Q: The target is a mannose-6-phosphate isomerase-like protein (cupin superfamily) from Enterobacterales.

Target sequence: MNTGSLAKIALELPEVWQSLILGKVGGANIKLIKMGGPGIPDESHADFDELLVVIEGEMALIVDGQAVILKAGDFYLIPKGASHRVPPGSHGTLLLIDRA

Starting binder: MSDLEQYSDEELRQFLREYNRAFIEKLRSFGGKLSPEQEEEFDRFEERNFPEYKRIEAELKRRAQ

Computed backbone of the complex, before any changes:
Amino acid sequence: MNTGSLAKIALELPEVWQSLILGKVGGANIKLIKMGGPGIPDESHADFDELLVVIEGEMALIVDGQAVILKAGDFYLIPKGASHRVPPGSHGTLLLIDRA
Amino acid sequence: MSDLEQYSDEELRQFLREYNRAFIEKLRSFGGKLSPEQEEEFDRFEERNFPEYKRIEAELKRRAQ
Repeated sequence: MNTGSLAKIALELPEVWQSLILGKVGGANIKLIKMGGPGIPDESHADFDELLVVIEGEMALIVDGQAVILKAGDFYLIPKGASHRVPPGSHGTLLLIDRA
Repeated sequence: MSDLEQYSDEELRQFLREYNRAFIEKLRSFGGKLSPEQEEEFDRFEERNFPEYKRIEAELKRRAQ
């Protein structure tokens, strides 16, 4: 299936924060995530850039100590090496693009 | 706990939405780079509020089984 509604597909995902790979473009993974209120409490160190795009809802994010709130239509490009975590409160649909 | 049994699924989901809003607005209130004091304040806010959030979420999961 090469078409669909991101928000509708995300609502049907069985678990929050578990990515579904929609496909690959030029070596980048395109992932869909249903965000949940518990967030991702652990900080992580990414060795690659990540593009976050909020499709629906709001995302709370802390990147290198910087508090960021993303609304539908907002994006954040997390540079490699940046520490980040997702505190509680995030909800809705997230599109994630990163390298394989 | 037994006190959650009195609420419908929809009422519990509304409580979770209210908690989501509270967490978002708390973080938004800092407006940028967190000072050490703001980091500690947010940690305390999470510690104070997240246990009840988890309890409500667990009850909804239990009902869905």

A: All structures and binding effects here come from computation, not experiment.

Q: Would F23Y hurt how this binder sticks to the target?

A: Yes, it's predicted to hurt. F23, in the binder's first helix, rests on the target's P88 and G89, and tyrosine keeps those contacts. Its added hydroxyl may be costly to bury against this loop, though the contacts alone don't show why. The starting design remains the baseline.

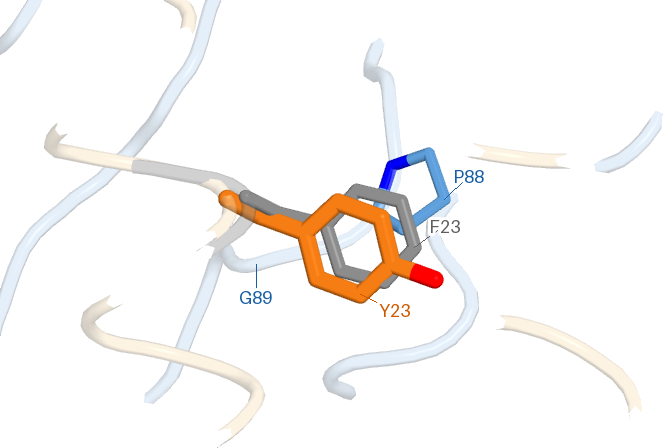
F23Y beside the target's P88 and G89, with the old side chain gray, the new one orange and target residues blue. The close-ups each come from a single predicted structure, whose polar contacts are dashed; the text counts only contacts that most of the models share.

Q: Would ordering N20K give me a better binder than I have now?

A: No, a worse one is predicted. Asparagine and lysine both lie against the target's G89 from the first helix, so the contacts leave the drop unexplained. Possibly a long, charged side chain suits that spot less well.

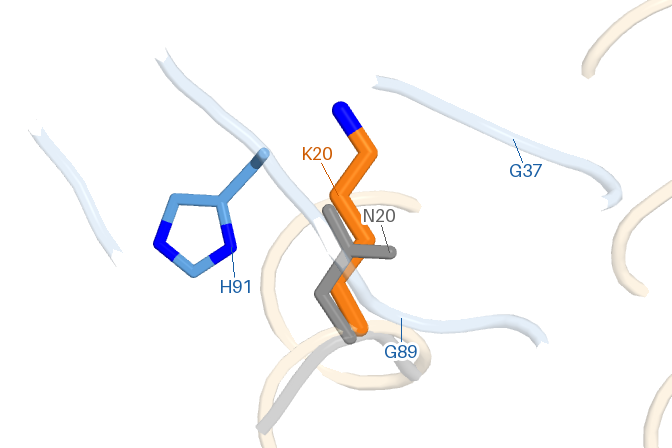
N20K with the target's G37, G89 and H91.

Q: Is I24A+K33L+D43E+Y53W a gain, a loss or neutral for binding?

A: A large predicted loss. The binder's I24 covers the target's E58, A60, I69 and G89, while alanine only grazes E58 and I69. In the binder's loop, L33 touches target G65 but gives up lysine's hydrogen bonds with D64 and Q66. In the second helix, E43 loses the salt bridge to target R85, and W53 loses the hydrogen bond to target G37's backbone. Binder R28 also ends up near the target's like-charged K71. Any of these could contribute.

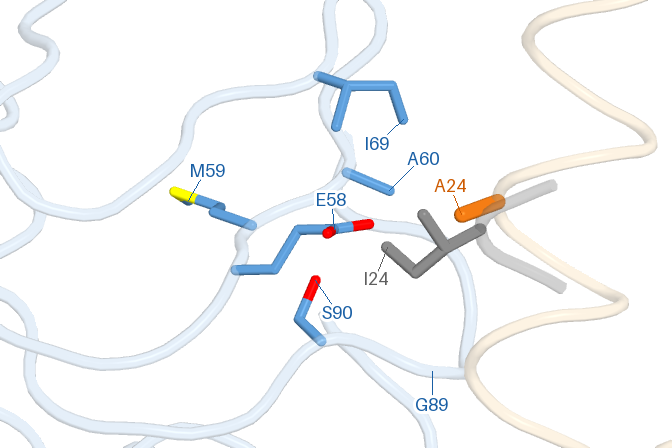
I24A with the target's E58, A60, I69 and G89.

Q: Would E46K weaken the binder's hold?

A: No, likely no real effect. E46, in the second helix, forms a salt bridge with the target's R85 and leans on its P88. Lysine keeps only the P88 contact. The binder's D43 also lets go of R85, but its E39 pairs with that arginine instead, which may compensate.

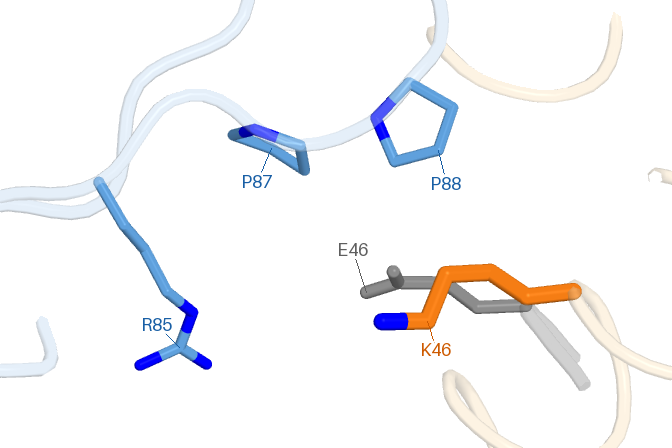
E46K with the target's R85, P87 and P88.

Q: Would L27K+R28P+L34R+F42W be a better binder to order?

A: No, it's predicted to be far worse, with no reliable bound arrangement. In the baseline, binder L27 and L34 cover a hydrophobic patch around the target's I62 and A67, R28 pairs with target E58, and F42 sits on target P87. Charges on that patch, a proline in a helix and a bulkier ring are all plausible problems, but this design can't separate them.

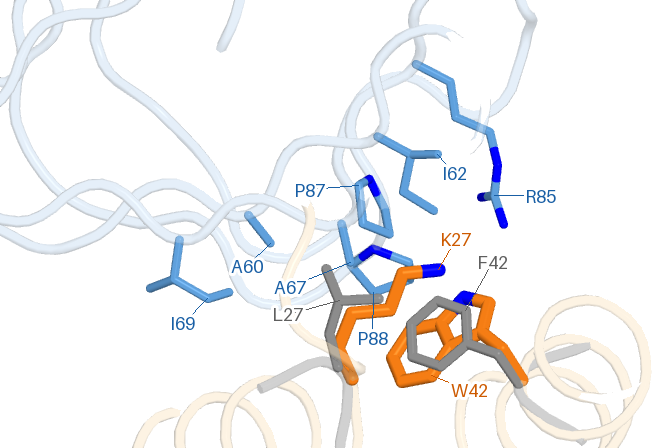
L27K and F42W laid onto the baseline's pose, with the target's A60, I62, A67, I69 and P87.

Q: How would you label L27K alone: gain, loss or neutral?

A: A large loss in the prediction, again without a dependable pose. The binder's leucine nestles among the target's A60, I62, A67 and I69, whose nonpolar side chains offer a charge no partner. This replacement is enough to disrupt the modelled complex, suggesting that L27 is a hydrophobic anchor.

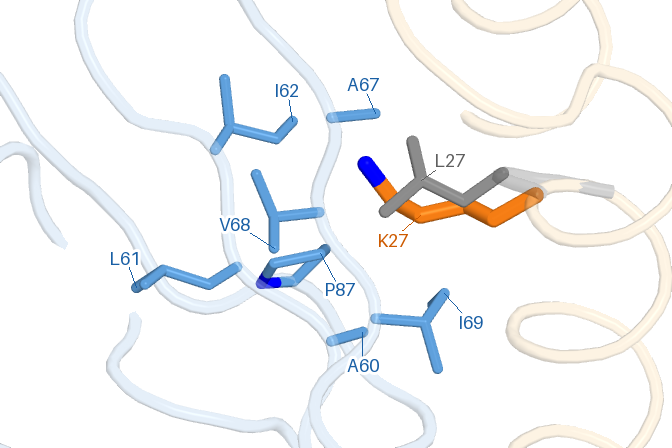
L27K with the target's A60, I62, A67 and I69.

Q: Would N20Y+F23N+I24F+F50L hurt binding?

A: Yes, it's predicted to hurt badly, and no convincing complex emerges. In the baseline, binder N20, F23 and I24 all meet the target's G89, while F50 lies on its P38 and P88. Larger rings at 20 and 24 may crowd the site, and asparagine at 23 removes nonpolar surface, but no single replacement can be blamed.

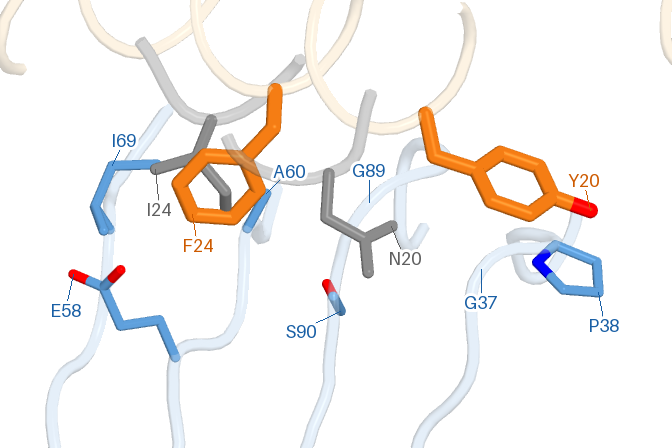
I24F and N20Y with the target's E58, A60, I69 and G89.

Q: Would ordering E46Q get me a better binder?

A: No, an equivalent one is expected. Glutamine has glutamate's length without its charge, so it keeps the contact with the target's P88 and drops the salt bridge to R85. That bridge seems to add little overall.

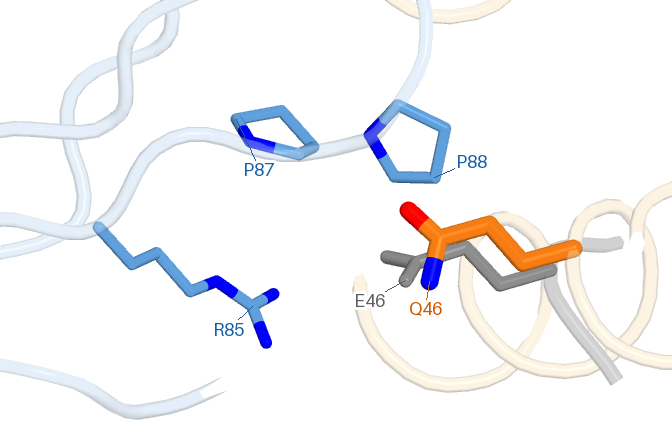
E46Q with the target's R85, P87 and P88.

Q: Gain, loss or neutral for F23Y+E39R+D43Y+E57S?

A: A predicted loss, and the binder shifts on the target. Y23 still touches the target's P88 and G89. R39 goes from skimming target G65 to lying on Q66 and hydrogen bonding to A67's backbone. Y43 trades the R85 salt bridge for hydrogen bonds to the target backbone at G65 and A67, and S57 loses a faint touch on target P38. Binder L27 and F30 gain hydrogen bonds with target K71, but N20 leaves target G89, and I24 leaves E58 and A60. The new bonds apparently don't offset the losses, and F23Y is already unfavorable alone.

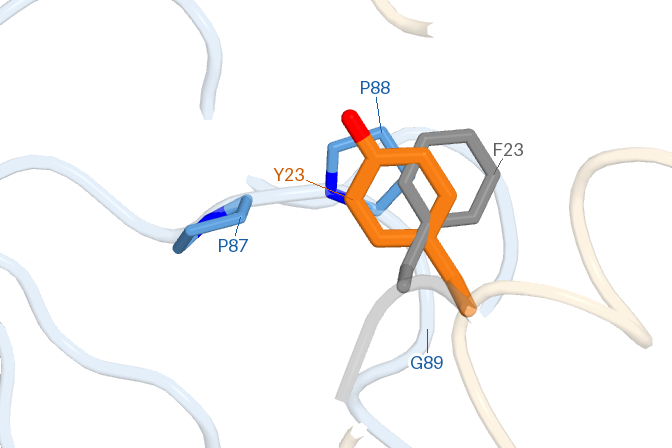
F23Y with the target's P87, P88 and G89.

Q: Would N20D+F23Y+E46Y+F50Y make the binder stick less well?

A: Yes, much less well by prediction, with no trustworthy pose. The original residues at 23, 46 and 50 all touch the target's P88, and N20 touches its G89. Surrounding that loop with tyrosines and a new charge may make it too crowded or too polar.

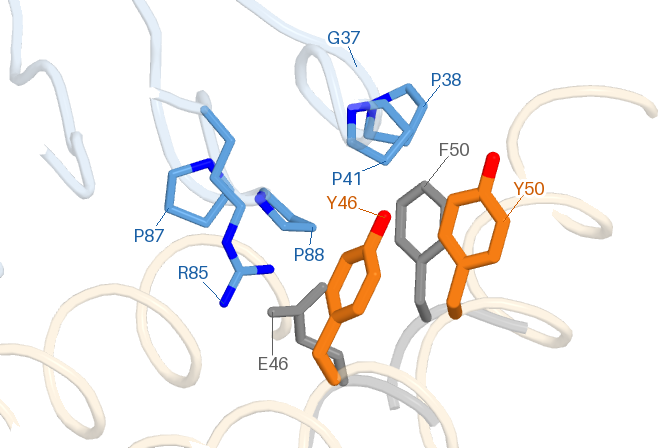
E46Y and F50Y with the target's P38, R85 and P88.

Q: Is K33R worth ordering as a better binder?

A: No, it's predicted to be equivalent. Arginine keeps this loop position's hydrogen bond to the backbone of target D64, although the bond with target Q66 disappears. Either long, basic side chain seems to serve.

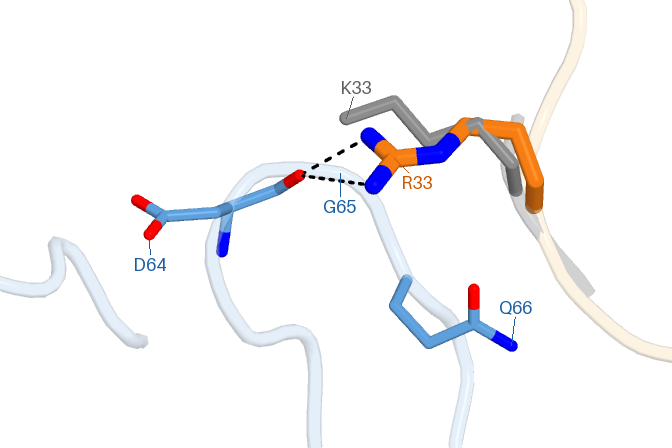
K33R with the target's D64, G65 and Q66.

Q: Which label fits L27I+R28I+F42D+E57Q: gain, loss or neutral?

A: Loss, as modelled. I27 keeps the target's A60 and I69 and reaches P87, but leaves I62 and A67. I28 stays on target I69 and surrenders the E58 salt bridge, which binder R21 takes up. D42 swaps a ring on target P87 for a salt bridge to R85, which also pairs with binder E39 in place of D43 and E46. Q57 barely reaches the target. With the charges finding new partners, the altered hydrophobic packing is a plausible cause.

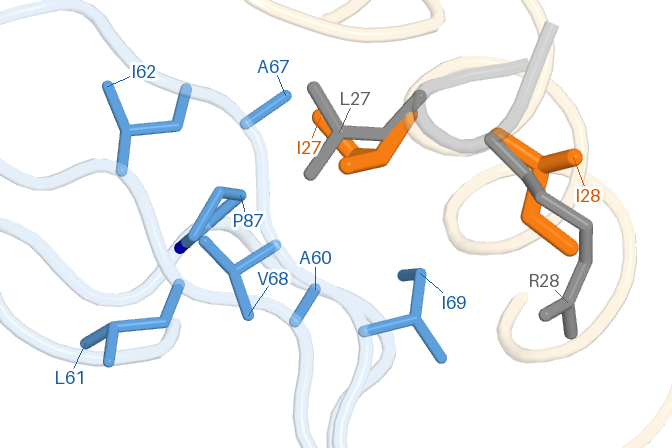
L27I and R28I with the target's A60, I62, A67 and I69.

Q: Would E46D hurt the binder's grip?

A: Yes, it's expected to. Aspartate still touches the target's P88 but loses the salt bridge to R85. Lysine and glutamine lose that bridge harmlessly, so the likelier reasons are that aspartate offers the proline less nonpolar surface and is less comfortable in a helix.

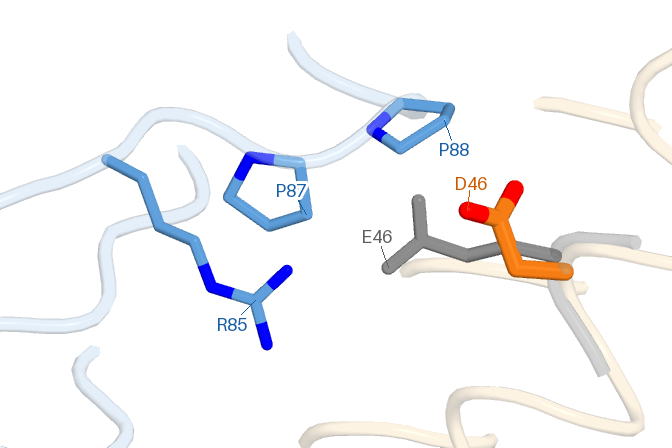
E46D with the target's R85, P87 and P88.

Q: Would ordering E46I give me a better binder than I have now?

A: Yes, a better one is predicted. Isoleucine also gives up the bridge to target R85 and stays on P88, but it presents a wholly nonpolar side chain to the proline ring. Taken with lysine, glutamine and aspartate, this suggests that packing matters more than charge here. E46I joins the baseline.

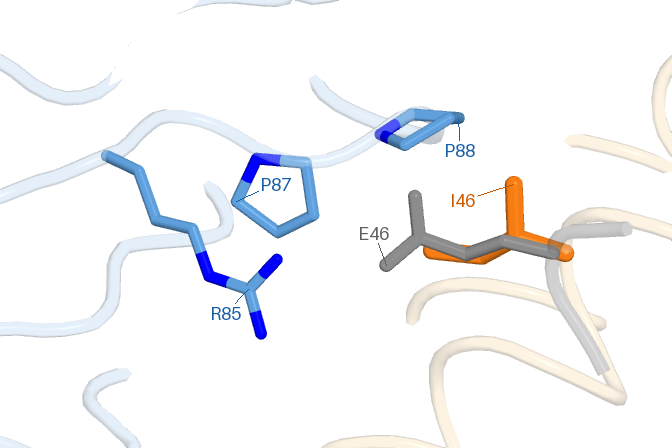
E46I with the target's R85, P87 and P88.

Q: On that baseline, is F23Y+K33R+L34I+F50I a gain, a loss or neutral?

A: A predicted loss. Y23 and I50 keep their predecessors' contacts, and I34 adds one with the target's I62. R33 loses the hydrogen bonds with target D64 and Q66. Elsewhere, binder L27 slips off target A60 and I69, and Y53 off P38, while binder K54 reaches P38, E57 bonds to target G37 and K61 pairs with target E15. The loosened anchor and F23Y are both suspects. The baseline keeps only E46I.

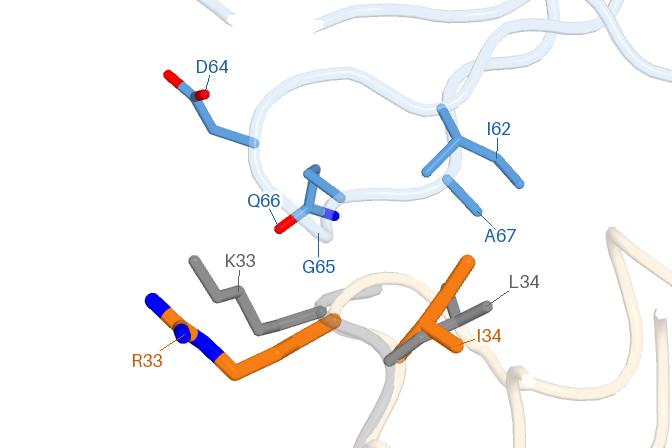
L34I and K33R with the target's I62, D64, G65, Q66 and A67.

Q: Would F30Y+D43E+F50L+E57L hurt how the binder sticks?

A: No, it should actually help, according to the prediction. E43 preserves the salt bridge with the target's R85, and L50 sits on its P38 and P88 as phenylalanine does. L57 only brushes target G37 and P38, and position 30 has no lasting contact either way. Binder N20 gains target H91, and K54 takes over from Y53 on target P38. The contacts change little and don't reveal which replacement helps. All four carry forward.

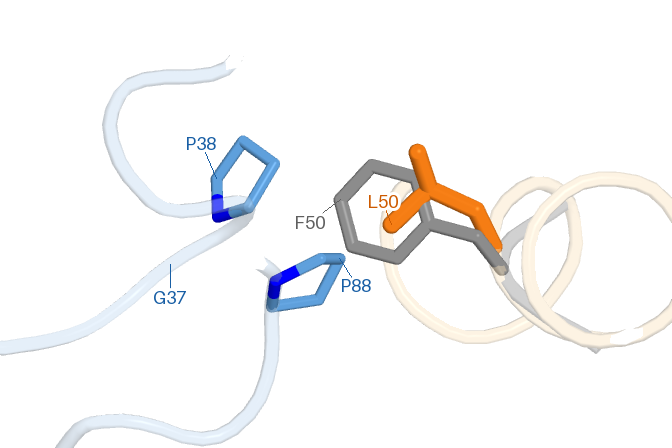
F50L with the target's G37, P38 and P88.

Q: Which design is best overall?

A: F30Y+D43E+E46I+F50L+E57L, which has a confidently modelled interface and is predicted to bind far better than the start.

Its sequence: MSDLEQYSDEELRQFLREYNRAFIEKLRSYGGKLSPEQEEEFERFIERNLPEYKRILAELKRRAQ

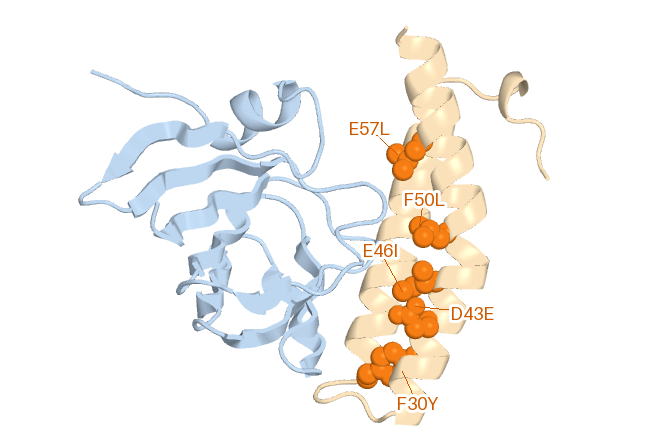
The final complex, with the target pale blue, the binder pale orange and side chains that differ from the start as orange spheres.

Q: What does this target want from a binder?

A: The predictions favor nonpolar cover for two neighboring surfaces. The target's A60, I62, A67 and I69 take the binder's L27, flanked by I24 and L34. Its prolines P38, P87 and P88 take the binder's F23, F42, I46 and L50, with isoleucine at 46 the one replacement shown to help alone.

Around these, the best model keeps binder R28 paired with target E58, an acid at 43 paired with target R85, and hydrogen bonds from the binder's loop and Y53 to the target backbone. Lysine or arginine serves at 33.

The predictions disfavor lysine at 27 above all, and also tyrosine at 23, lysine at 20 and aspartate at 46. Shrinking I24 or crowding the target's P88 and G89 with larger rings looks risky too, though that evidence comes only from combined replacements.